# Interface substitutions in a nanobody designed against a glyoxalase-like protein

The surface covered by the binder consisted mostly of loops, with short stretches of strand and helix, on a glyoxalase-like domain-containing protein from Pseudomonadota. The binder was a 124-residue nanobody (VHH). All structures and outcomes described here were computed rather than measured, and real binding may differ.

Target sequence: MEIDHIFICVNDDGRGADALKALGLVEGTPNVHPGQGTANRRFFFRNSFIELLHLTDESEAQSQLTAPTRLFDRLKCADGIAAPFGVCFRPSTVGEKPIFPVWEYRPVYLPTALKVEVGYAPISEPMWFFLSFAKRPDEAPIERAQPFEHSTGFREITSVRVTTPNSQAFSTPGNCANQLKGFEIVHGDEHLVVLEIDHGASGQTQDFRPGFPMVMNW

Starting binder sequence: DVQLVESGGGLVQPGGSLRLSCAASGFTVSSYLMGWFRQAPGKEREFIGAISADSGRPYYAVSEKGRFTISRDNSKNTLYLQMNSLRPEDTAVYYCAANDFYYDSWYIDFFNYWGQGTLVTVSS

Backbone model:
């Protein structure tokens, strides 16, 4: 099981995505999620991508179908408790199953043969989920490939650290994720995602706060 | 081989109506999530709405609520966008899009097939 992508909930009128473009990242195509009330802006690497997720329809995000995901709470982030993140996993090998207990989320924008498998965790942890059909961006056919070549020379997200201000023991998905190479969730002072690009070989850093809760090291 | 061809664009006066068509080949329109997008000059591509494969239920961007209607005719393998009460700010190239959810394609783009677009100009 490996990281497919990270989403970060934003309500910033696109300023976070503009900051990533200003750093030198090429933006991929946005997705819309009919029935879920969300849309995104995406930035691809060879192995994974960054998703900046925003609210487009509060009624859809609070619908009976979508409400169990608690995406609305994360997107509002009104009390500072909800983690504004999701961590998506994919198979490392054909037919691999999630390594933690899941419930099935079947959004209307997916065909009935496909599903989102969601872990059980407190709202103070990321949304942990698994997409059995997801692949690396660099494995896509040329006619469907997203732009993962950047003027910065960035290639891969080599590690992800998530910080939560919650002092409680981590959930089963959180503990399972901590066993993966290149991922950790830790306690800290605030909700934060720290991405390492290309093993941090250049010794550079960009902190995107207070715009959105991400630090990128390369 | 999937193809989407939009038609029905043109010049229309403010307050007028226009119906766009998207003829599909290489797949059945009822089997895919399909949508309409537009791009005004110098702006990002904007979502208008989509129609679900399974239920055929339309979903609209909040900004387009009440003026636009998405429908499909399965016998003609065609998606439609009915646009009413048109305004100069609706001037754009309009695109039909579809999602190919073949599991063996192993990609995660929800709108990965696009037509070439049809120009709508709203002007007096």
């Amino acid at each position: 099981m490996e990281i497919d992508h990270i989403f970060i909930c934003v309500n910033d009128d696109g300023r976070g995505a503009d900051a990533l473009k200003a750093l030198g990242l090429v933006e991929g195509t946005p997705n819309v999620h009919p029935g879920q009330g969300t849309a995104n802006r995406r930035f691809f690497f060879r192995n994974s991508f960054i998703e900046l997720l925003h609210l487009t329809d509060e009624s859809e995000a609070q619908s009976q179908l979508t409400a169990p995901t608690r995406l609305f709470d994360r997107l509002k982030c009104a009390d500072g408790i909800a983690a504004p993140f999701g961590v998506c996993f994919r198979p490392s090998t054909v037919g691999e199953k999630p390594i933690f207990p899941v419930w099935e989320y079947r959004p209307v924008y997916l065909p009935t043969a496909l599903k989102v498998e969601v872990g059980y965790a407190p709202i103070s942890e990321p949304m942990w989920f698994f997409l059995s059909f997801a692949k690396r961006p660099d494995e896509a056919p040329i006619e469907r490939a997203q732009p993962f070549e950047h003027s910065t020379g960035f290639r891969e997200i080599t590690s992800v650290r998530v910080t939560t201000p919650n002092s409680q023991a981590f959930s089963t998905p959180g503990n399972c994720a901590n066993q993966l190479k290149g991922f950790e969730i830790v306690h800290g002072d605030e909700h934060l995602v720290v991405l390492e690009i290309d093993h941090g070989a250049s010794g550079q850093t960009q902190d995107f706060r207070p715009g959105f809760p991400m630090v990128m090291n390369w | 081989d999937v193809q989407l061809v939009e038609s029905g664009g043109g010049l229309v006066q403010p307050g007028g109506s226009l119906r766009l068509s998207c003829a599909a080949s290489g797949f059945t329109v009822s089997s895919y999530l399909m949508g309409w997008f537009r791009q005004a000059p110098g702006k990002e591509r904007e979502f208008i709405g989509a129609i679900s494969a399974d239920s055929g239920r339309p979903y609209y961007a909040v900004s387009e609520k009440g003026r636009f209607t998405i429908s499909r005719d399965n016998s003609k393998n065609t998606l439609y966008l009915q646009m009413n009460s048109l305004r100069p700010e609706d001037t754009a190239v309009y695109y039909c899009a579809a999602n190919d959810f073949y599991y063996d394609s192993w990609y995660i783009d929800f709108f990965n097939y696009w037509g070439q677009g049809t120009l709508v100009t709203v002007s007096s």

Residues were numbered sequentially along each chain, without an antibody numbering scheme. In the starting model, the binder's CDR3 lay along target residues Thr29 to His33 and reached Arg42, the loop around Tyr109 and the segment from Lys135 to Gln146. CDR1, CDR2 and several framework residues supplied the remaining contacts. Each variant was made from, and compared with, the best design up to that point, termed the template.

## 1. Variant A50Y/F110D

Predicted affinity for the target after A50Y and F110D was greatly reduced. In the template, binder Ala50 in CDR2 rested against target Pro34. Binder Phe110 in CDR3 made a backbone hydrogen bond to target Asn31 and lay among Asn31, His33, Tyr109 and Leu110.

The variant could not be placed reliably on the target. Burying a carboxylate in place of a phenyl ring was probably costly, and tyrosine may have been too large for the space alanine occupied, but the two effects were not separated. Neither substitution was kept.

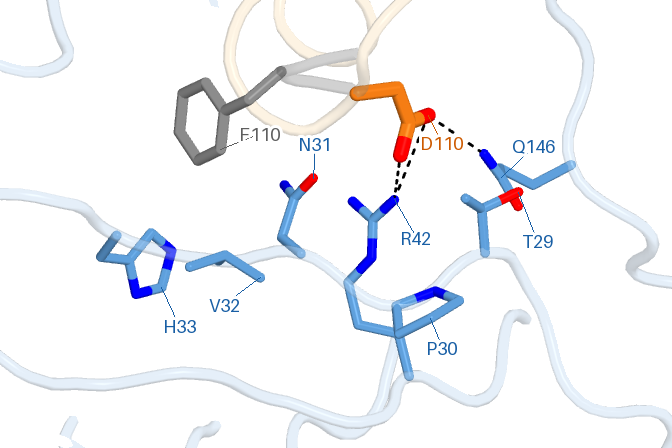
The F110D site, with the old side chain in gray, the new one in orange and target residues, including Asn31, His33 and Arg42, in blue. These views use one predicted model apiece and draw its polar contacts as dashes; the text counts only contacts that most of the models share.

## 2. Variant D54V

Carrying D54V, the binder was severely impaired in modelled binding relative to the template. Binder Asp54 in CDR2 had contacted target Thr112, whereas the variant had no dependable bound arrangement. That modest contact did not explain so large a loss, although a β-branched valine may have distorted a turn suited to aspartate. The starting design remained the template.

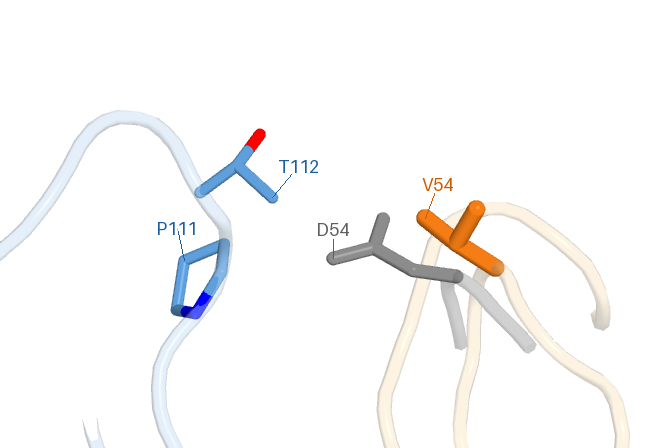
D54V beside target Pro111 and Thr112, with the variant laid onto the template's pose.

## 3. Variant F110I

When F110I was introduced, the computed verdict for binding was a large improvement. Binder Ile110 retained the backbone hydrogen bond to target Asn31 and the contacts with Asn31, His33 and Tyr109, but no longer reached Leu110. Elsewhere, binder Trp106 gained contact with target Arg136, and binder Phe111 with target Pro34.

A smaller side chain that was still hydrophobic may have let CDR3 settle more closely against the target strand. This variant became the template.

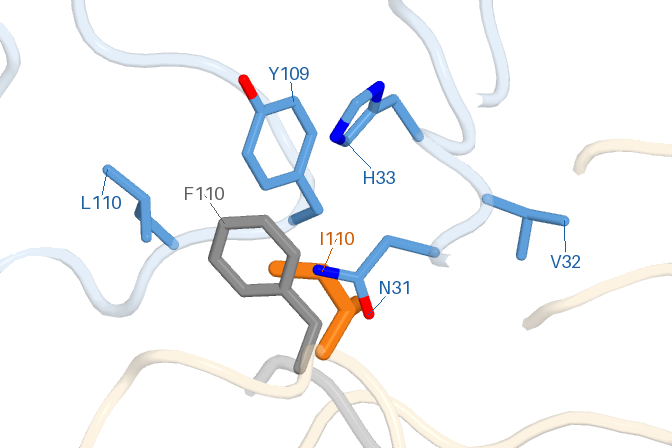
F110I among target Asn31, Val32, His33, Tyr109 and Leu110.

## 4. Variant Y59V/Y107W

Once Y59V and Y107W were introduced, the nanobody was predicted to be a much weaker binder. Binder Tyr59 in CDR2 had spanned target Pro34, Gly35 and Val108, while the shorter valine reached only Pro34. In CDR3, binder Tyr107 had lain against target Leu114 and Phe133, and tryptophan exchanged the Leu114 contact for Leu110.

A new hydrogen bond from binder Asp54 to the backbone of target Thr112 did not compensate. Reduced coverage at position 59, added bulk at 107, or both could have been responsible. The template was retained.

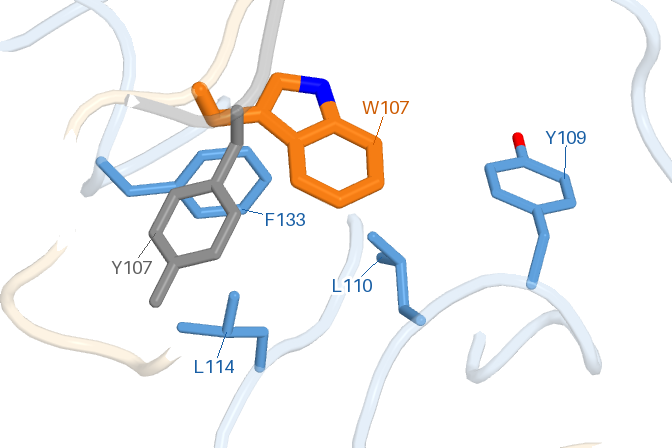
Y107W with target Tyr109, Leu110, Leu114 and Phe133.

## 5. Variant W106M/F111M

With W106M and F111M in the sequence, expected affinity was far lower. Binder Trp106 had covered target Lys135, Arg136, Glu139, Ala140, Pro141 and Arg144, and binder Phe111 had sat against target Val32 and Pro34.

The variant's placement was too uncertain for contacts to be assigned. Flexible methionines plausibly failed to replace the broad, rigid faces of the aromatic rings, though the share of each substitution was unknown. Both were discarded.

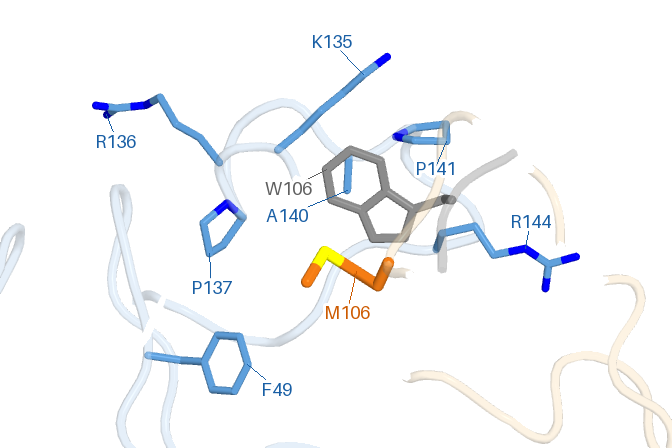
W106M near target Lys135, Arg136, Ala140, Pro141 and Arg144, with the variant laid onto the template's pose.

## 6. Variant L33F/W106H

After L33F and W106H, modelled affinity for the target was reduced. In CDR1, binder Phe33 kept leucine's contact with target Tyr109 and extended to Pro34 and Val108. Binder His106 formed a hydrogen bond between its backbone and that of target Lys135 and stayed against that residue, but gave up the rest of the patch covered by tryptophan.

Binder Asp109 also lost its hydrogen bond to target Thr29, and binder Phe111 its contact with target Pro34. The losses apparently outweighed the gains, and the template was unchanged.

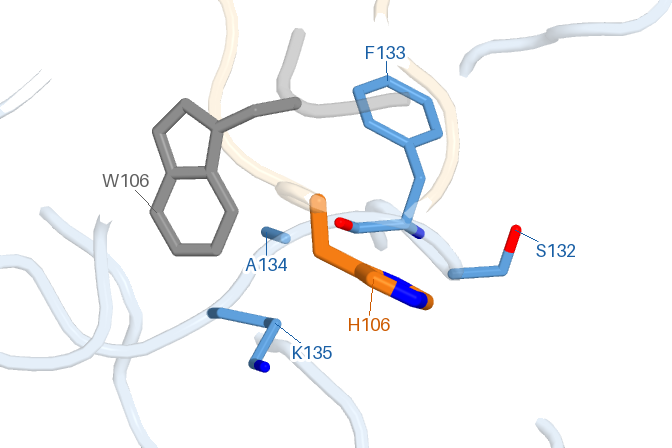
W106H beside target Ser132 to Lys135, with the template laid onto the variant's pose.

## 7. Variant N99Q/Y102E

Carrying N99Q and Y102E, the binder was improved in predicted binding. Binder Asn99 had only grazed target Tyr109, whereas glutamine, longer by one methylene, hydrogen-bonded to that residue's backbone and contacted Pro111. Binder Tyr102 had lacked a consistent partner, whereas glutamate formed a salt bridge with target Arg144.

Binder Tyr103 replaced Phe101 against target Pro111, and binder Trp106 lost contact with target Arg136. Either new polar interaction could have produced the gain. Both substitutions were carried forward, joining F110I in the template.

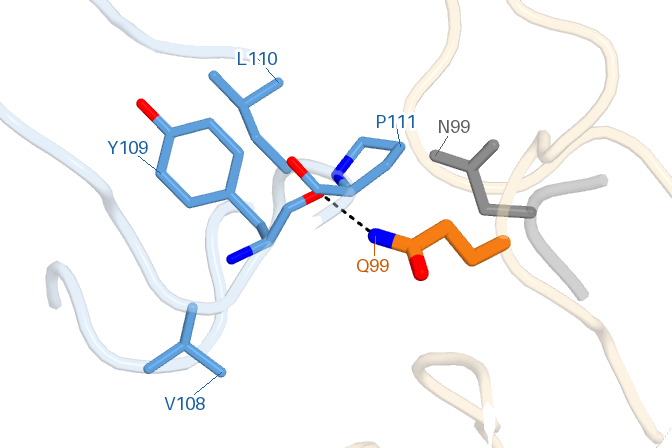
N99Q alongside target Val108, Tyr109, Leu110 and Pro111.

## 8. Variant D109L

When D109L was introduced, the predicted result was a severe impairment of binding. Binder Asp109 had formed a salt bridge with target Arg42 and hydrogen bonds with Thr29 and Gln146. Leucine, similar in shape but nonpolar, merely leaned on Thr29.

Binder Trp106 gained a hydrogen bond to the backbone of target Glu139, while binder Tyr59 and Tyr103 lost contact with target Pro34 and Ala113, respectively. Removal of the carboxylate's polar network was the likeliest cause of the decline, and Asp109 was retained.

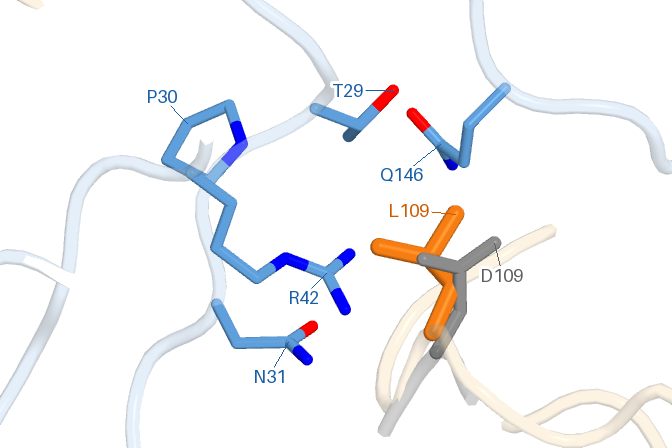
D109L with target Thr29, Pro30, Asn31, Arg42 and Gln146.

## 9. Variant Y103F/Y113A

Once Y103F and Y113A were introduced, the modelled binder was neither appreciably tighter nor weaker. Binder Tyr103 had contacted target Pro111, Ala113 and Leu114, and binder Tyr113 had brushed target Arg144. Neither replacement engaged the target consistently.

The salt bridge from binder Glu102 to target Arg144 disappeared, but binder Asn112 came against that arginine and made a backbone hydrogen bond to it, possibly offsetting the losses. The variant was not adopted.

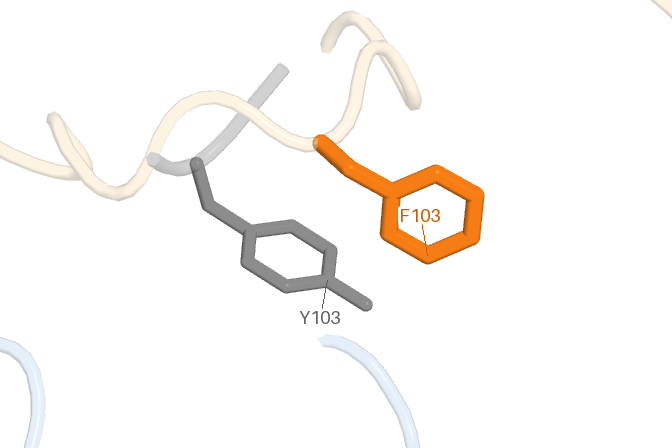
Y103F, with the template laid onto the variant's pose and no target residue close enough to be drawn.

## 10. Variant S105N

With S105N in the sequence, computed affinity was essentially unchanged. Binder Ser105 had rested against target Lys135, and asparagine made only glancing contact with it. This suggested that the contact contributed little and that either small polar residue was acceptable. The template kept serine.

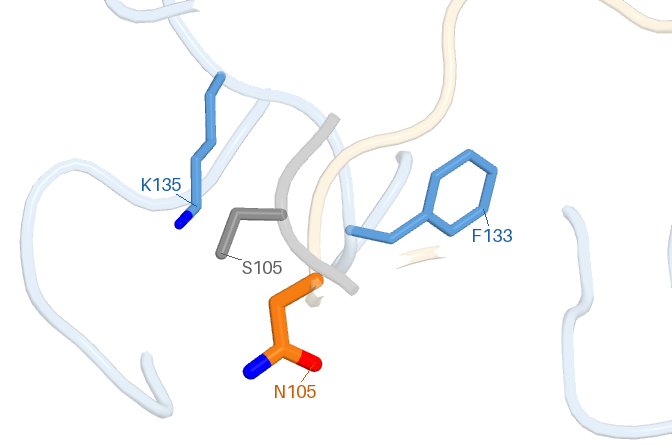
S105N near target Phe133 and Lys135.

## 11. Variant D100T/Y103M

Expected affinity after D100T and Y103M was about the same as the template's. Binder Asp100 had formed a salt bridge with target Arg144, and binder Tyr103 had lain on target Pro111, Ala113 and Leu114. Neither new residue maintained a target contact.

Binder Phe101 returned to target Pro111, and binder Glu102 may have sufficed as a partner for target Arg144, which could account for the tolerance. The template was retained.

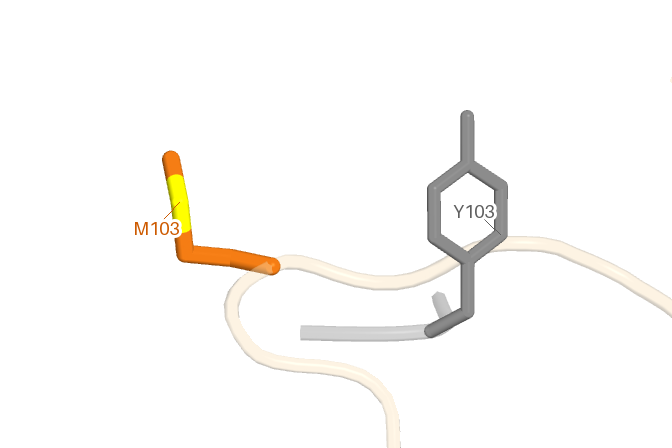
Y103M, with the template laid onto the variant's pose and no target residue within drawing range.

## 12. Variant Y59P/D100P

Carrying Y59P and D100P, the binder was impaired in predicted binding. Neither proline held a target contact, so the binder lost both the reach of Tyr59 across target Pro34, Gly35, Glu60 and Val108 and the Asp100 salt bridge to target Arg144. Binder Tyr60 picked up target Glu60, but binder Val62 left target Asp57, and binder Tyr103 left target Pro111 and Ala113.

Because variant 11 had tolerated losing the salt bridge, removal of Tyr59 or backbone restriction by either proline seemed the likelier cause. Neither substitution was kept.

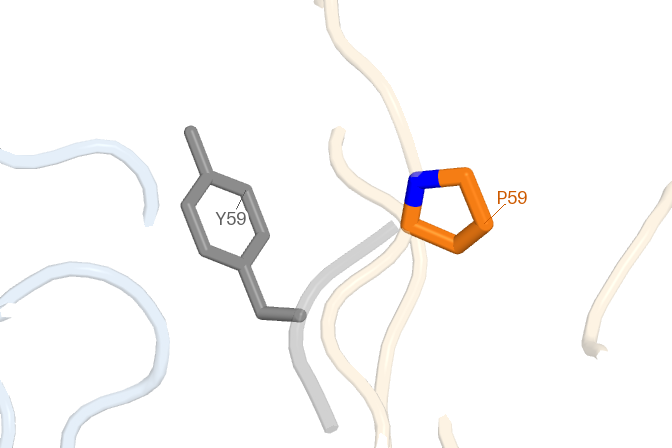
Y59P, with the template laid onto the variant's pose and no target residue near enough to appear.

## 13. Variant I110M

When I110M was introduced, the computed verdict for binding was a large impairment. Binder Met110 kept isoleucine's backbone hydrogen bond to target Asn31 and its contacts with Asn31, His33 and Tyr109, so the local contacts did not explain the result.

Farther away, binder Phe37 parted from target Val32, binder Tyr103 from target Ala113, and binder Glu102 from its salt bridge with target Arg144. The longer, more flexible methionine may have altered how CDR3 was seated. Ile110 was retained.

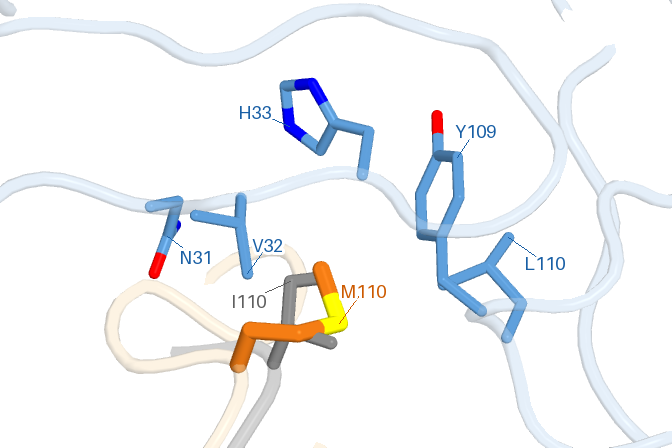
I110M among target Asn31, Val32, His33, Tyr109 and Leu110.

## 14. Variant D104G

Once D104G was introduced, the nanobody was predicted to bind about as tightly as before. Neither aspartate nor glycine at binder position 104 made lasting contact with the target, and the loss of contact between binder Tyr103 and target Ala113 had no evident cost. The template was unchanged.

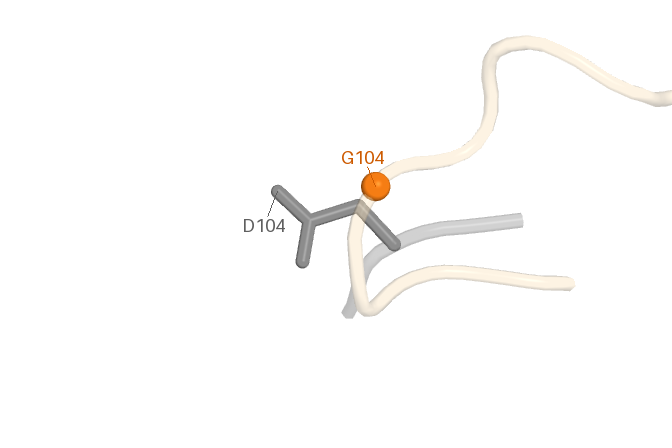
D104G, with no target residue close enough to be drawn.

## Final design and preferences of the target

The best design was variant 7, which carried N99Q, Y102E and F110I. It was predicted to bind far better than the starting design, and its interface was modelled with confidence.

Final binder sequence: DVQLVESGGGLVQPGGSLRLSCAASGFTVSSYLMGWFRQAPGKEREFIGAISADSGRPYYAVSEKGRFTISRDNSKNTLYLQMNSLRPEDTAVYYCAAQDFEYDSWYIDIFNYWGQGTLVTVSS

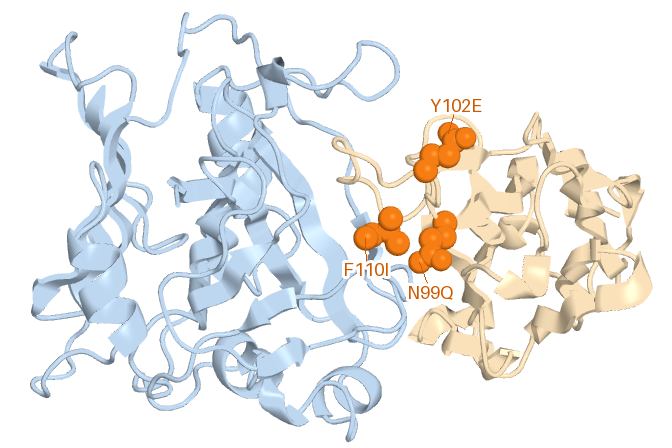
The final complex, with the target in pale blue, the binder in pale orange and the side chains that differ from the start as orange spheres.

The predictions favored an interface carried by CDR3, with the clearest requirements at binder positions 109 and 110. Position 109 called for aspartate facing target Thr29, Arg42 and Gln146. Position 110 called for a compact, branched hydrophobic residue against target Asn31, His33 and Tyr109, where isoleucine far surpassed phenylalanine and methionine.

Paired substitutions gave less direct support for binder Gln99 at the backbone of target Tyr109 and binder Glu102 beside target Arg144. They also pointed toward keeping the binder's aromatic Tyr59, Trp106, Tyr107 and Phe111. Binder positions 103, 104, 105 and 113 tolerated the replacements tried, and position 100 accepted threonine.

The predictions argued against the nonpolar replacements tried for binder Asp54 and Asp109, against prolines at 59 and 100 together, and against a negative charge at 110 combined with a bulky residue at 50.